How does a small binding domain hold a surface that is greasy and negatively charged at once? The site offers a proline, a leucine and a phenylalanine, which favor apolar contact, set among glutamates and an aspartate, which favor positive charge or hydrogen bonds. Small hydroxyl residues line one edge. A binder has to satisfy all three kinds of neighbor together.

The target is a CARD domain-containing protein from Euacanthomorphacea, and the binder is a nanobody. Everything said here about structure or outcome is a model's prediction, not a laboratory measurement.

Target sequence: LSCSPGTLNKHFVDKHRTALIQRVSTVPSLLDELLVRGVIKQEGYNTVMAQATSQAMMRELYKGPLNACGSSGKDIFYEILEELEPFLISDLKKL
Starting nanobody sequence: DVQLQASGGGSVQAGGSLRLSCVASQNILSFNQMGWYRQVPGSQRERVALIGRDRSDIAGSVEGRFTISRDNAKNSIYLQMNNLKPEDSAVYYCRAISQYQYWGQGTQVTVSS

A model of the two together, with the target as the first chain:
């Protein structure tokens, strides 16, 4: 939706949004964990799961539930990504 | 639909070695990663070792003592555990991750002092 120019302290998951959309393949597992941890609600889960591809799921996740969550929700999202996609996260930290 | 069969656990004296095996019911190249985790009753599962498509990682607590490997032809991963200590006693689980995550049943490792 809205991108603020000059947002210098982006959360890691926002900084790497494009790469995460393209490269995360464990999306159903990720959504299960986000639901269990209370970052997303059942309605958001269902909407994201209805998308046809991993990329579409990730875009929908960012557009809806992640756009609505605070920094603590994004911290939990990062923790789950590090568990499910540790090598991807390691690669992104080097950038 | 994905089955992971872990084996190779048992009882061993401190300083001994064991090799765990995990056989998958499908081609393991289809997984983003596989790995070994362990759990002592009353605690959370602890990551021990991971193996991805072209790299691996070993937890610091067992670095230098444990190694992870893969045999693609046998759809298997292995955990070689050397210089075992009583604190390594746990149920060891194999895990595979693709779109979904899958867990094996676990195999008990018991290290006597």
């Amino acid at each position: 939706l809205s991108c603020s120019p000059g947002t210098l302290n982006k959360h890691f998951v926002d900084k790497h949004r494009t790469a995460l959309i393209q490269r995360v393949s464990t999306v159903p597992s990720l959504l299960d964990e986000l639901l269990v941890r209370g970052v997303i609600k059942q309605e958001g889960y269902n909407t994201v799961m209805a998308q046809a591809t991993s990329q579409a799921m990730m875009r929908e996740l960012y557009k809806g539930p992640l756009n609505a969550c605070g920094s603590s929700g994004k911290d939990i999202f990062y923790e789950i990504l590090e568990e499910l996609e540790p090598f991807l996260i390691s690669d992104l930290k080097k950038l | 639909d994905v089955q992971l069969q872990a084996s190779g656990g048992g009882s061993v004296q401190a300083g001994g070695s064991l090799r765990l095996s995990c056989v998958a019911s499908q081609n393991i190249l289809s997984f983003n990663q596989m790995g070994w985790y362990r759990q002592v009753p009353g605690s959370q599962r602890e990551r021990v070792a991971l193996i991805g498509r072209d790299r691996s990682d070993i937890a610091g607590s067992v670095e230098g003592r444990f190694t992870i490997s893969r045999d693609n032809a046998k759809n298997s991963i292995y955990l070689q555990m050397n210089n075992l200590k009583p604190e390594d006693s746990a149920v060891y689980y194999c895990r595979a991750i693709s779109q979904y995550q899958y867990w094996g049943q676990g195999t008990q490792v018991t290290v006597s002092s």

Numbering simply counts along each chain and follows no antibody scheme. On the target, the apolar residues are Pro28, Leu84, Pro86 and Phe87; the acidic ones are Glu33, Glu82, Glu83, Glu85 and Asp91; the hydroxyl ones are Ser25, Thr26, Ser29 and Ser90. The starting nanobody is the first reference, and each variant is compared with the reference of its moment.

Variant 1: S98T and Q99A

What happens when two neighbors in the binder's CDR3 change together, one gaining a methyl group and the other losing its amide?

Result: the pair is predicted to be neutral, and the reference stays. Ser98 only grazes target Ser25 and Thr26, and Thr98 still grazes Thr26. Position 99 keeps its contact with Pro28 and its backbone hydrogen bonds to Ser29. Since the backbone makes those bonds, the glutamine side chain is probably not essential to them.

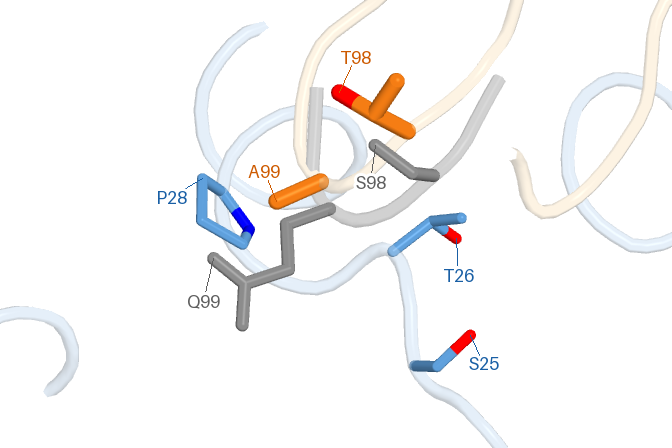
Close-up of S98T and Q99A beside target Ser25, Thr26 and Pro28, with the old side chains gray, the new ones orange and the target's residues blue. Only one of the repeated predictions is pictured each time, with dashes for its possible hydrogen bonds; some don't hold up in repeat predictions, and the text doesn't count them.

Variant 2: G52K and I97T

Can CDR2 take a long, charged side chain at 52 while CDR3 trades an apolar residue for a polar one at 97?

Result: this variant scores far below the reference, which is kept. In the reference, Gly52 lies at the margin of Phe87, while Ile97 rests against Thr26 and Leu84. The variant has no reliably predicted placement, so its new contacts can't be read. Polar Thr97 may suit Leu84 less well, but the two substitutions are not separated.

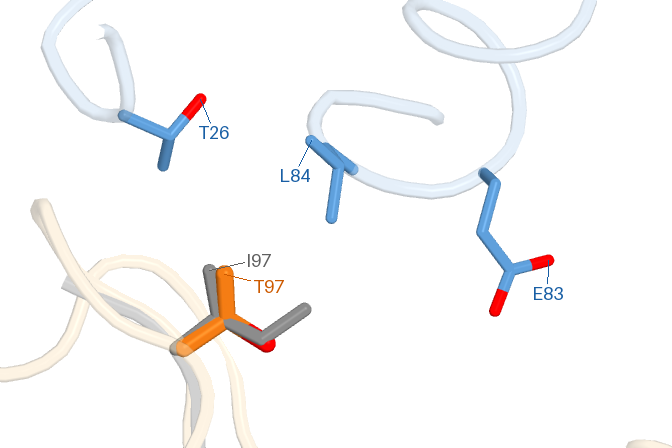
Close-up of I97T, laid onto the earlier design's pose, near target Thr26, Glu83 and Leu84.

Variant 3: Q101V

What if the amide at position 101, near the end of CDR3, becomes a compact apolar side chain?

Result: the substitution is predicted to impair binding, and the reference stands. Gln101 hydrogen-bonds to Glu33 and, through its backbone, to Ser29. Val101 has neither bond and makes only marginal contact with Ser29 and Leu84. The likely reason is that a valine side chain cannot hydrogen-bond to the glutamate.

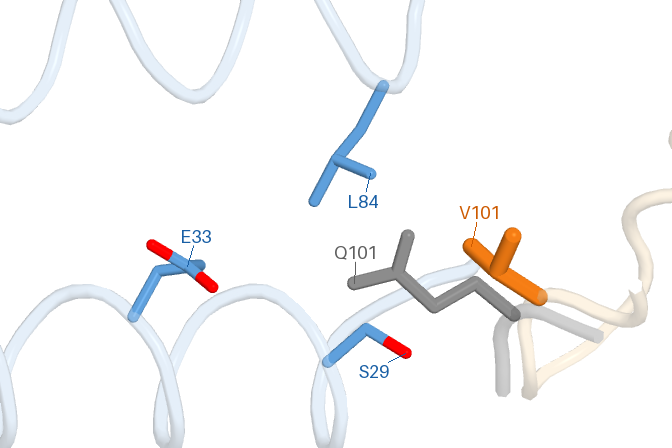
Close-up of Q101V near target Ser29, Glu33 and Leu84.

Variant 4: Y100R

Does position 100 in CDR3 need an aromatic ring, or will a long, positively charged chain serve?

Result: the exchange is computed to be neither favorable nor unfavorable, so the reference does not change. Tyr100 lies against Pro28; Arg100 gives that up and only skims Ser29. The ring's contact with the proline therefore seems to contribute little to the predicted affinity.

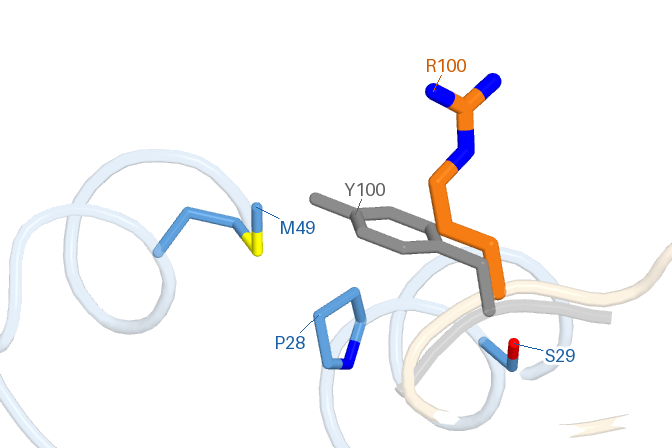
Close-up of Y100R near target Pro28, Ser29 and Met49.

Variant 5: N32T and S98R

How does the site respond when CDR1 swaps an amide for a hydroxyl at 32 and CDR3 gains a positive charge at 98?

Result: the pair is predicted to be deleterious, and the reference is retained. Asn32 hydrogen-bonds to Ser25, whereas Thr32 merely grazes it. Arg98 touches Ser25 and Thr26 as lightly as serine did. Arg95 gains a hydrogen bond to the backbone of Glu83, but Gln99 loses its backbone hydrogen bond to Ser29. Losing the Asn32 bond may contribute, though nothing here isolates it.

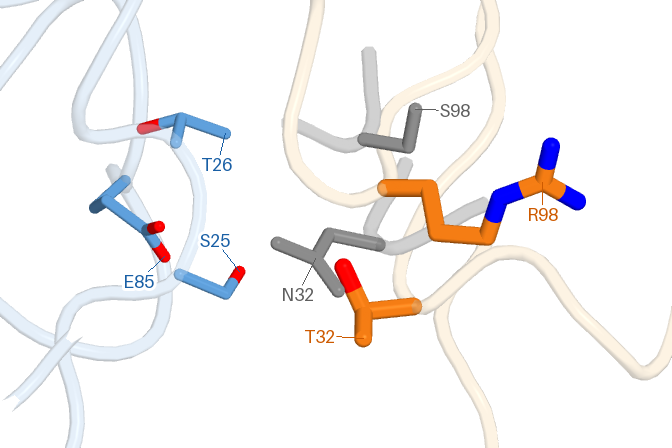
Close-up of N32T and S98R near target Ser25, Thr26 and Glu85.

Variant 6: Q33N

What does CDR1 gain or lose if the side chain at 33 keeps its amide but becomes one carbon shorter?

Result: Q33N is predicted to be beneficial and is carried forward as the new reference. Asn33 keeps the side-chain hydrogen bond to the backbone of Leu84 but gives up contact with Pro86. Elsewhere, Asn32 now reaches Thr26 and hydrogen-bonds to Glu85, and the binder's Arg47, a framework residue, forms a salt bridge with Glu83. These added polar and charged contacts with the acidic surface plausibly outweigh the lost one.

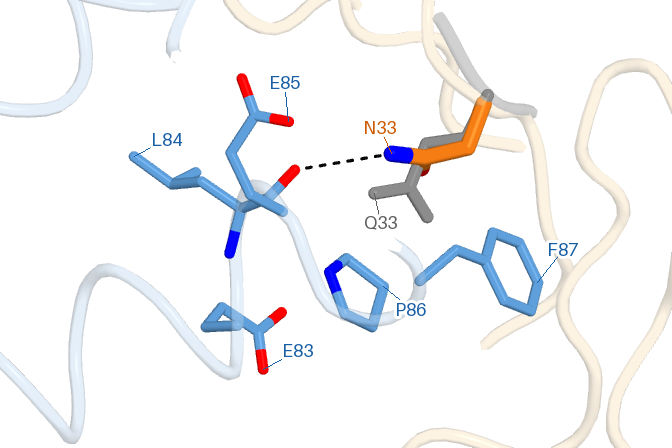
Close-up of Q33N near target Glu83, Leu84, Glu85, Pro86 and Phe87.

Variant 7: R55Y

Can an aromatic residue replace the arginine at position 55 in CDR2?

Result: the substitution is predicted to be severely damaging, and the reference stays. Arg55 lies along Phe87 and forms a salt bridge with Asp91, despite having the target's like-charged Lys94 close by. With Tyr55 the model finds no trustworthy placement. A neutral tyrosine cannot replace the salt bridge, which probably matters here.

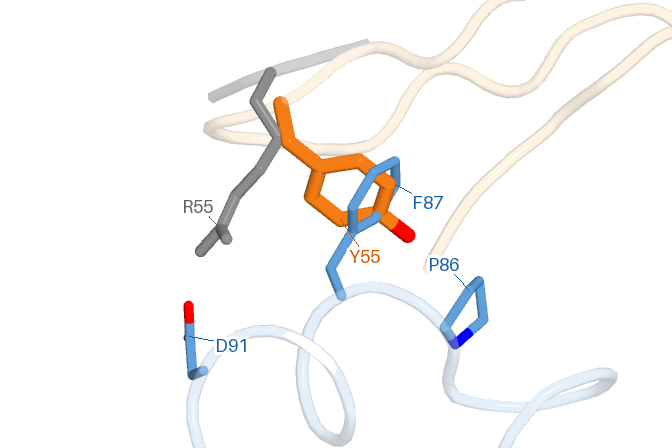
Close-up of R55Y, laid onto the earlier design's pose, near target Pro86, Phe87 and Asp91.

Variant 8: S56T

Is there any use for one extra methyl group at position 56 in CDR2?

Result: S56T is predicted to be tolerated, with no clear gain or loss, and the reference is unchanged. Both serine and threonine sit at the fringe of Phe87. The two side chains are close in size and polarity, which fits the flat outcome.

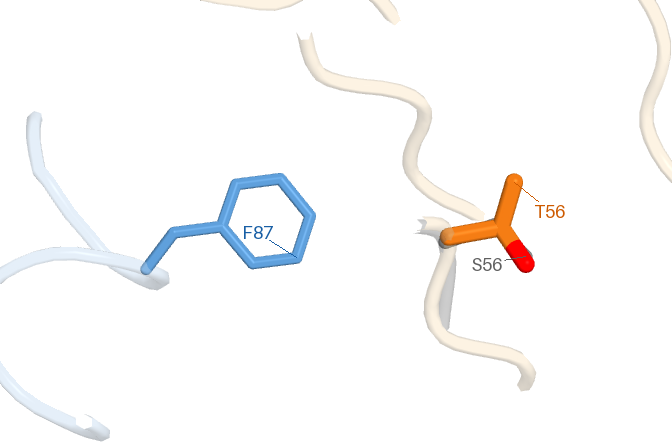
Close-up of S56T near target Phe87.

Variant 9: Y100Q

Position 100 returns, now in the Asn33 background: what does a neutral amide do there in place of the ring?

Result: the variant scores above the reference and replaces it. Tyr100 touches Pro28; Gln100 instead makes a backbone hydrogen bond to Ser29. Ser98 gains a backbone bond to Ser29 too, Gln99 bonds through its side chain to the backbone of Ser25, and Arg95 lies closer against Glu83. Against this, Tyr37 loses a hydrogen bond and Arg47 a salt bridge, both to Glu83. The denser hydrogen bonding around the small polar residues may explain the gain.

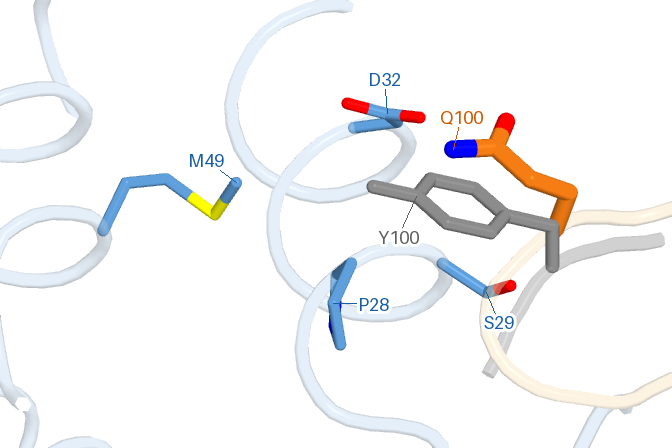
Close-up of Y100Q near target Pro28, Ser29, Asp32 and Met49.

Variant 10: I97V

How much does the exact size of the apolar side chain at 97 in CDR3 matter?

Result: trimming isoleucine to valine is predicted to be neutral, and the reference remains. Val97 still rests against Thr26 and Leu84. Tyr37, Arg47 and Arg95 all gain polar or charged contacts with Glu83, yet the ranking barely moves. Valine is apolar as well, which probably lets it do the same job.

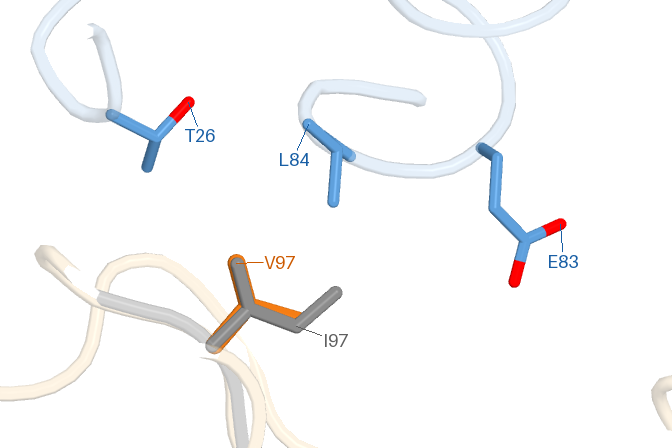
Close-up of I97V near target Thr26, Glu83 and Leu84.

Variant 11: S56T and I97V

Do these two small changes, one in CDR2 and one in CDR3, add up to something when made together?

Result: the combination scores level with the reference, which is kept. Thr56 stays at the edge of Phe87. Val97 keeps Thr26 but no longer makes a firm contact with Leu84. Tyr37 and Arg95 gain hydrogen bonds to Glu83, and Arg47 pairs with Glu82. The contacts shift without a clear net effect, as might be expected of such conservative exchanges.

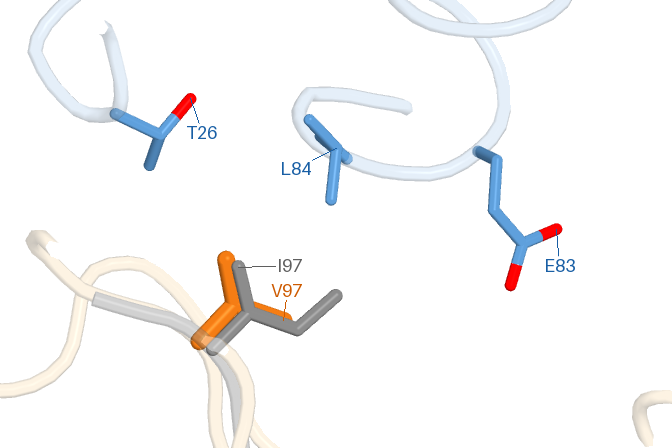
Close-up of I97V, from the variant that also carries S56T, near target Thr26, Glu83 and Leu84.

Variant 12: R95V and Q99I

Could CDR3 become greasier at two positions, 95 and 99, and still suit this surface?

Result: the pair is computed to be strongly unfavorable, and the reference holds. Arg95 forms a salt bridge with Glu83; Gln99 touches Pro28 and hydrogen-bonds to Ser25 and Ser29. The variant's placement is too uncertain to show what replaces them. Valine carries no charge to pair with Glu83, a likely factor, but Q99I is not tested alone.

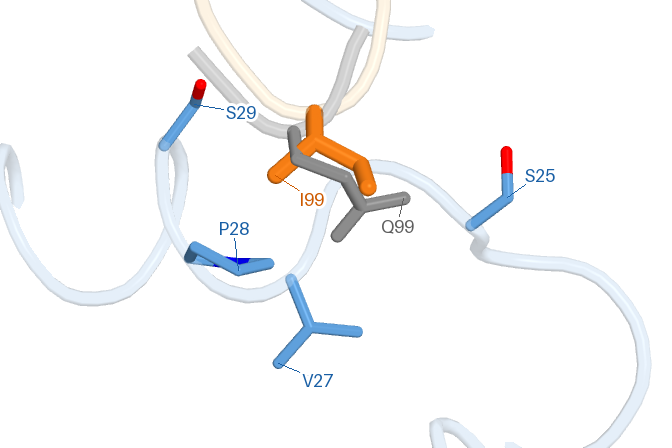
Close-up of Q99I near target Ser25, Val27, Pro28 and Ser29.

Variant 13: S98N and Q100H

What if CDR3 takes a larger polar residue at 98 and an imidazole at 100?

Result: the two substitutions together are predicted to be neutral, so the reference is not replaced. Asn98 loses the backbone hydrogen bond to Ser29 that Ser98 makes and only skims Thr26 and Ser29. His100 keeps the backbone bond of Gln100, and Tyr37 gains a hydrogen bond to Glu83. The gain and the loss may roughly cancel.

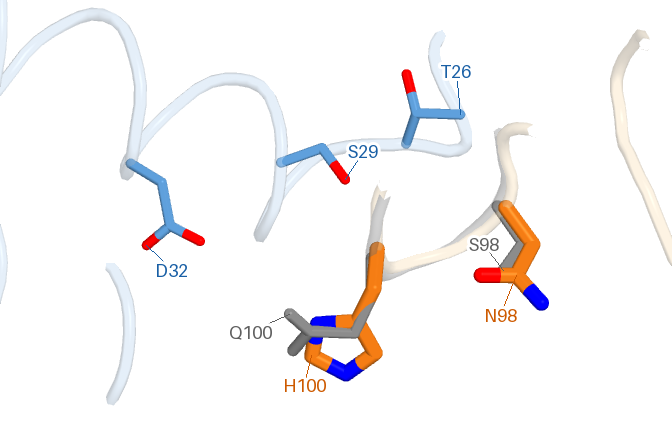
Close-up of S98N and Q100H near target Thr26, Ser29 and Asp32.

Variant 14: G52A and R95L

Can CDR2 accept a methyl group at 52 while CDR3 exchanges its arginine at 95 for leucine?

Result: this variant is predicted to be highly deleterious, and the reference survives. Gly52 only skirts Phe87, whereas Arg95 lies against Glu83 and forms a salt bridge with it. No dependable placement emerges for the variant. Leucine cannot make that salt bridge, so its loss is a plausible cause, though G52A may contribute.

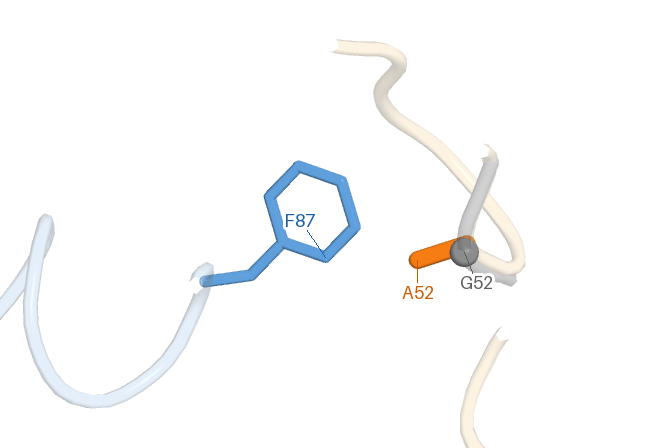
Close-up of G52A, laid onto the earlier design's pose, near target Phe87.

Variant 15: L50G

What remains at position 50 of CDR2 when the whole side chain is removed?

Result: L50G scores far below the reference, which stays in place. Leu50 covers Pro86 and Phe87; Gly50 just grazes Phe87. Arg95 also loses its close contact with Glu83. Removing an apolar side chain from an apolar patch is the probable reason.

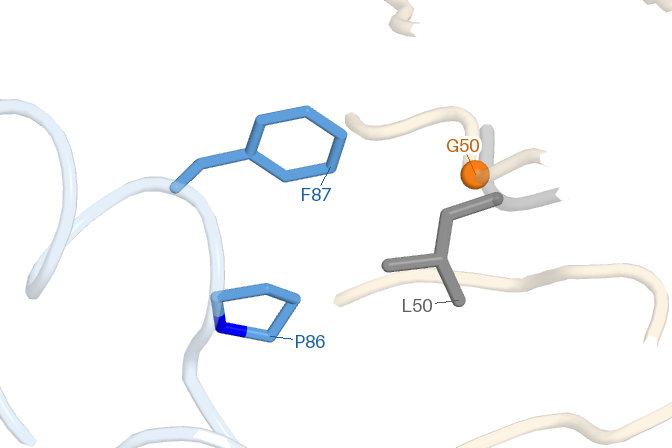
Close-up of L50G near target Pro86 and Phe87.

Variant 16: R95Y and Q101N

Can an aromatic residue stand in for Arg95 while the amide at 101 is shortened?

Result: the pair is predicted to impair binding heavily, and the reference is kept. Tyr95 loses the salt bridge with Glu83 and only skims Leu84. Asn101 gains a backbone hydrogen bond to Ser29 but loses the bond to Glu33 and the contact with Leu84. Asn32, Asn33 and Ser98 lose contacts as well, though Asn33 now meets Phe87. Weaker engagement of the glutamates probably counts, but the two changes cannot be ranked.

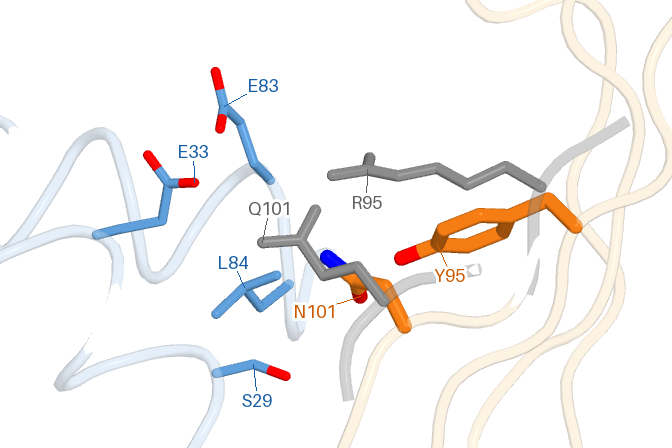
Close-up of R95Y and Q101N near target Ser29, Glu33, Glu83 and Leu84.

Variant 17: S56T

Does threonine at 56 behave differently alone, now that positions 33 and 100 have changed?

Result: again no clear difference is predicted, and the reference carries on. Serine or threonine, residue 56 stays at the periphery of Phe87. So slight a contact probably leaves little for a methyl group to change.

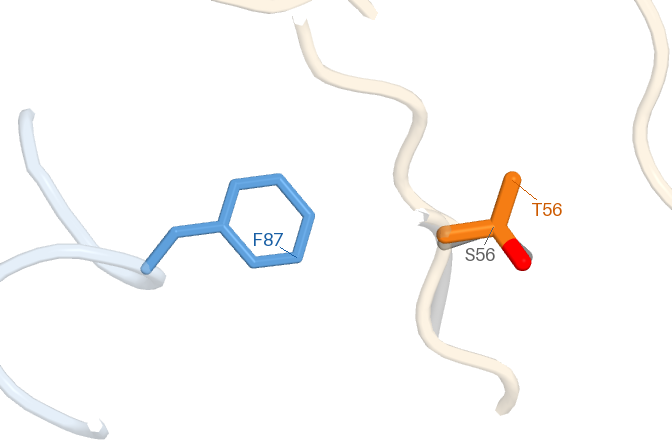
Close-up of S56T, in the background carrying Asn33 and Gln100, near target Phe87.

Variant 18: R53S and S98G

What follows when CDR2 gives up a positive charge at 53 and CDR3 gives up its small side chain at 98?

Result: the pair is predicted to be advantageous and becomes the new reference. Neither Arg53 nor Ser53 has a lasting contact with the target. Gly98 keeps the backbone hydrogen bond to Ser29, which needs no side chain. The contacts thus show why the changes can be accepted, but not why the score rises, or which substitution is responsible.

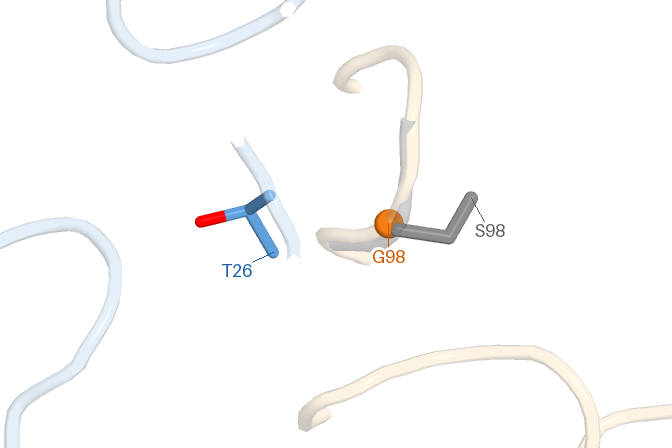
Close-up of S98G near target Thr26.

Variant 19: G52D and D57M

What if CDR2 gains an acid at 52 and, at 57, exchanges its acid for an apolar side chain?

Result: the variant is predicted to improve binding and is carried forward. Asp52 makes a fuller contact with Phe87 than glycine did. Asp57 touches Phe87 alone, while Met57 covers both Pro86 and Phe87. Asn33 now meets Phe87, and Arg47 engages Glu82 through a salt bridge and a hydrogen bond to its backbone. Apolar methionine suits the proline and phenylalanine, a likely contribution, but the two substitutions are not separated.

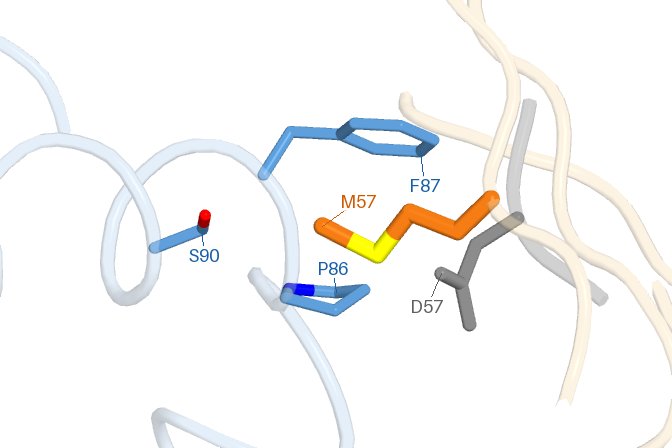
Close-up of D57M near target Pro86, Phe87 and Ser90.

The best design overall

The last reference is the best design of all. It carries Q33N, G52D, R53S, D57M, S98G and Y100Q, scores far above the starting nanobody, and has a confidently predicted interface.

Final nanobody sequence: DVQLQASGGGSVQAGGSLRLSCVASQNILSFNNMGWYRQVPGSQRERVALIDSDRSMIAGSVEGRFTISRDNAKNSIYLQMNNLKPEDSAVYYCRAIGQQQYWGQGTQVTVSS

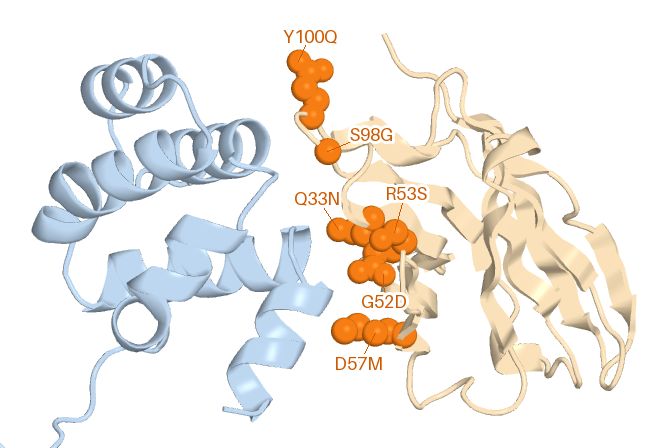
The whole final complex, with the target pale blue, the binder pale orange, and the side chains that differ from the starting design shown as orange spheres.

What this target wants from a binder

Which features do the predictions favor? First, positive charge facing the acids. Arg55 pairs with Asp91, and its replacement by tyrosine alone is heavily penalized. Arg95 pairs with Glu83; valine, leucine and tyrosine all coincide with large losses there, though each arrives with a second substitution. Arg47 adds salt bridges to Glu82 and Glu83 in the final design.

Second, apolar cover over Pro86 and Phe87. Leu50 is the clearest case, since glycine alone fails badly in the model. Met57 appears to help, with the doubt that G52D comes alongside. At 97, isoleucine and valine perform alike against Leu84, while threonine is seen only in a poor pair.

Third, well-placed amides. Asn33 is favored over glutamine, and both bond to the backbone of Leu84. Gln101 is worth keeping for Glu33: valine alone does worse, and asparagine appears only in a poor pair. Asn32 bonds to Ser25 and Glu85, but its value is not isolated.

Fourth, a CDR3 backbone that can bond to Ser29. Residues 98, 99 and 100 all do so in the final design. Position 98 accepts several small or polar residues, position 99 accepts alanine in one pair, and position 100 favors glutamine over tyrosine. Position 56 seems indifferent to serine or threonine.

What is best avoided, then, is neutralizing Arg55 or Arg95, stripping the apolar side chain from 50, or replacing the amide at 101 with an apolar group. Position 52 stays uncertain: lysine and alanine appear in poor pairs and aspartate in a good one, never alone.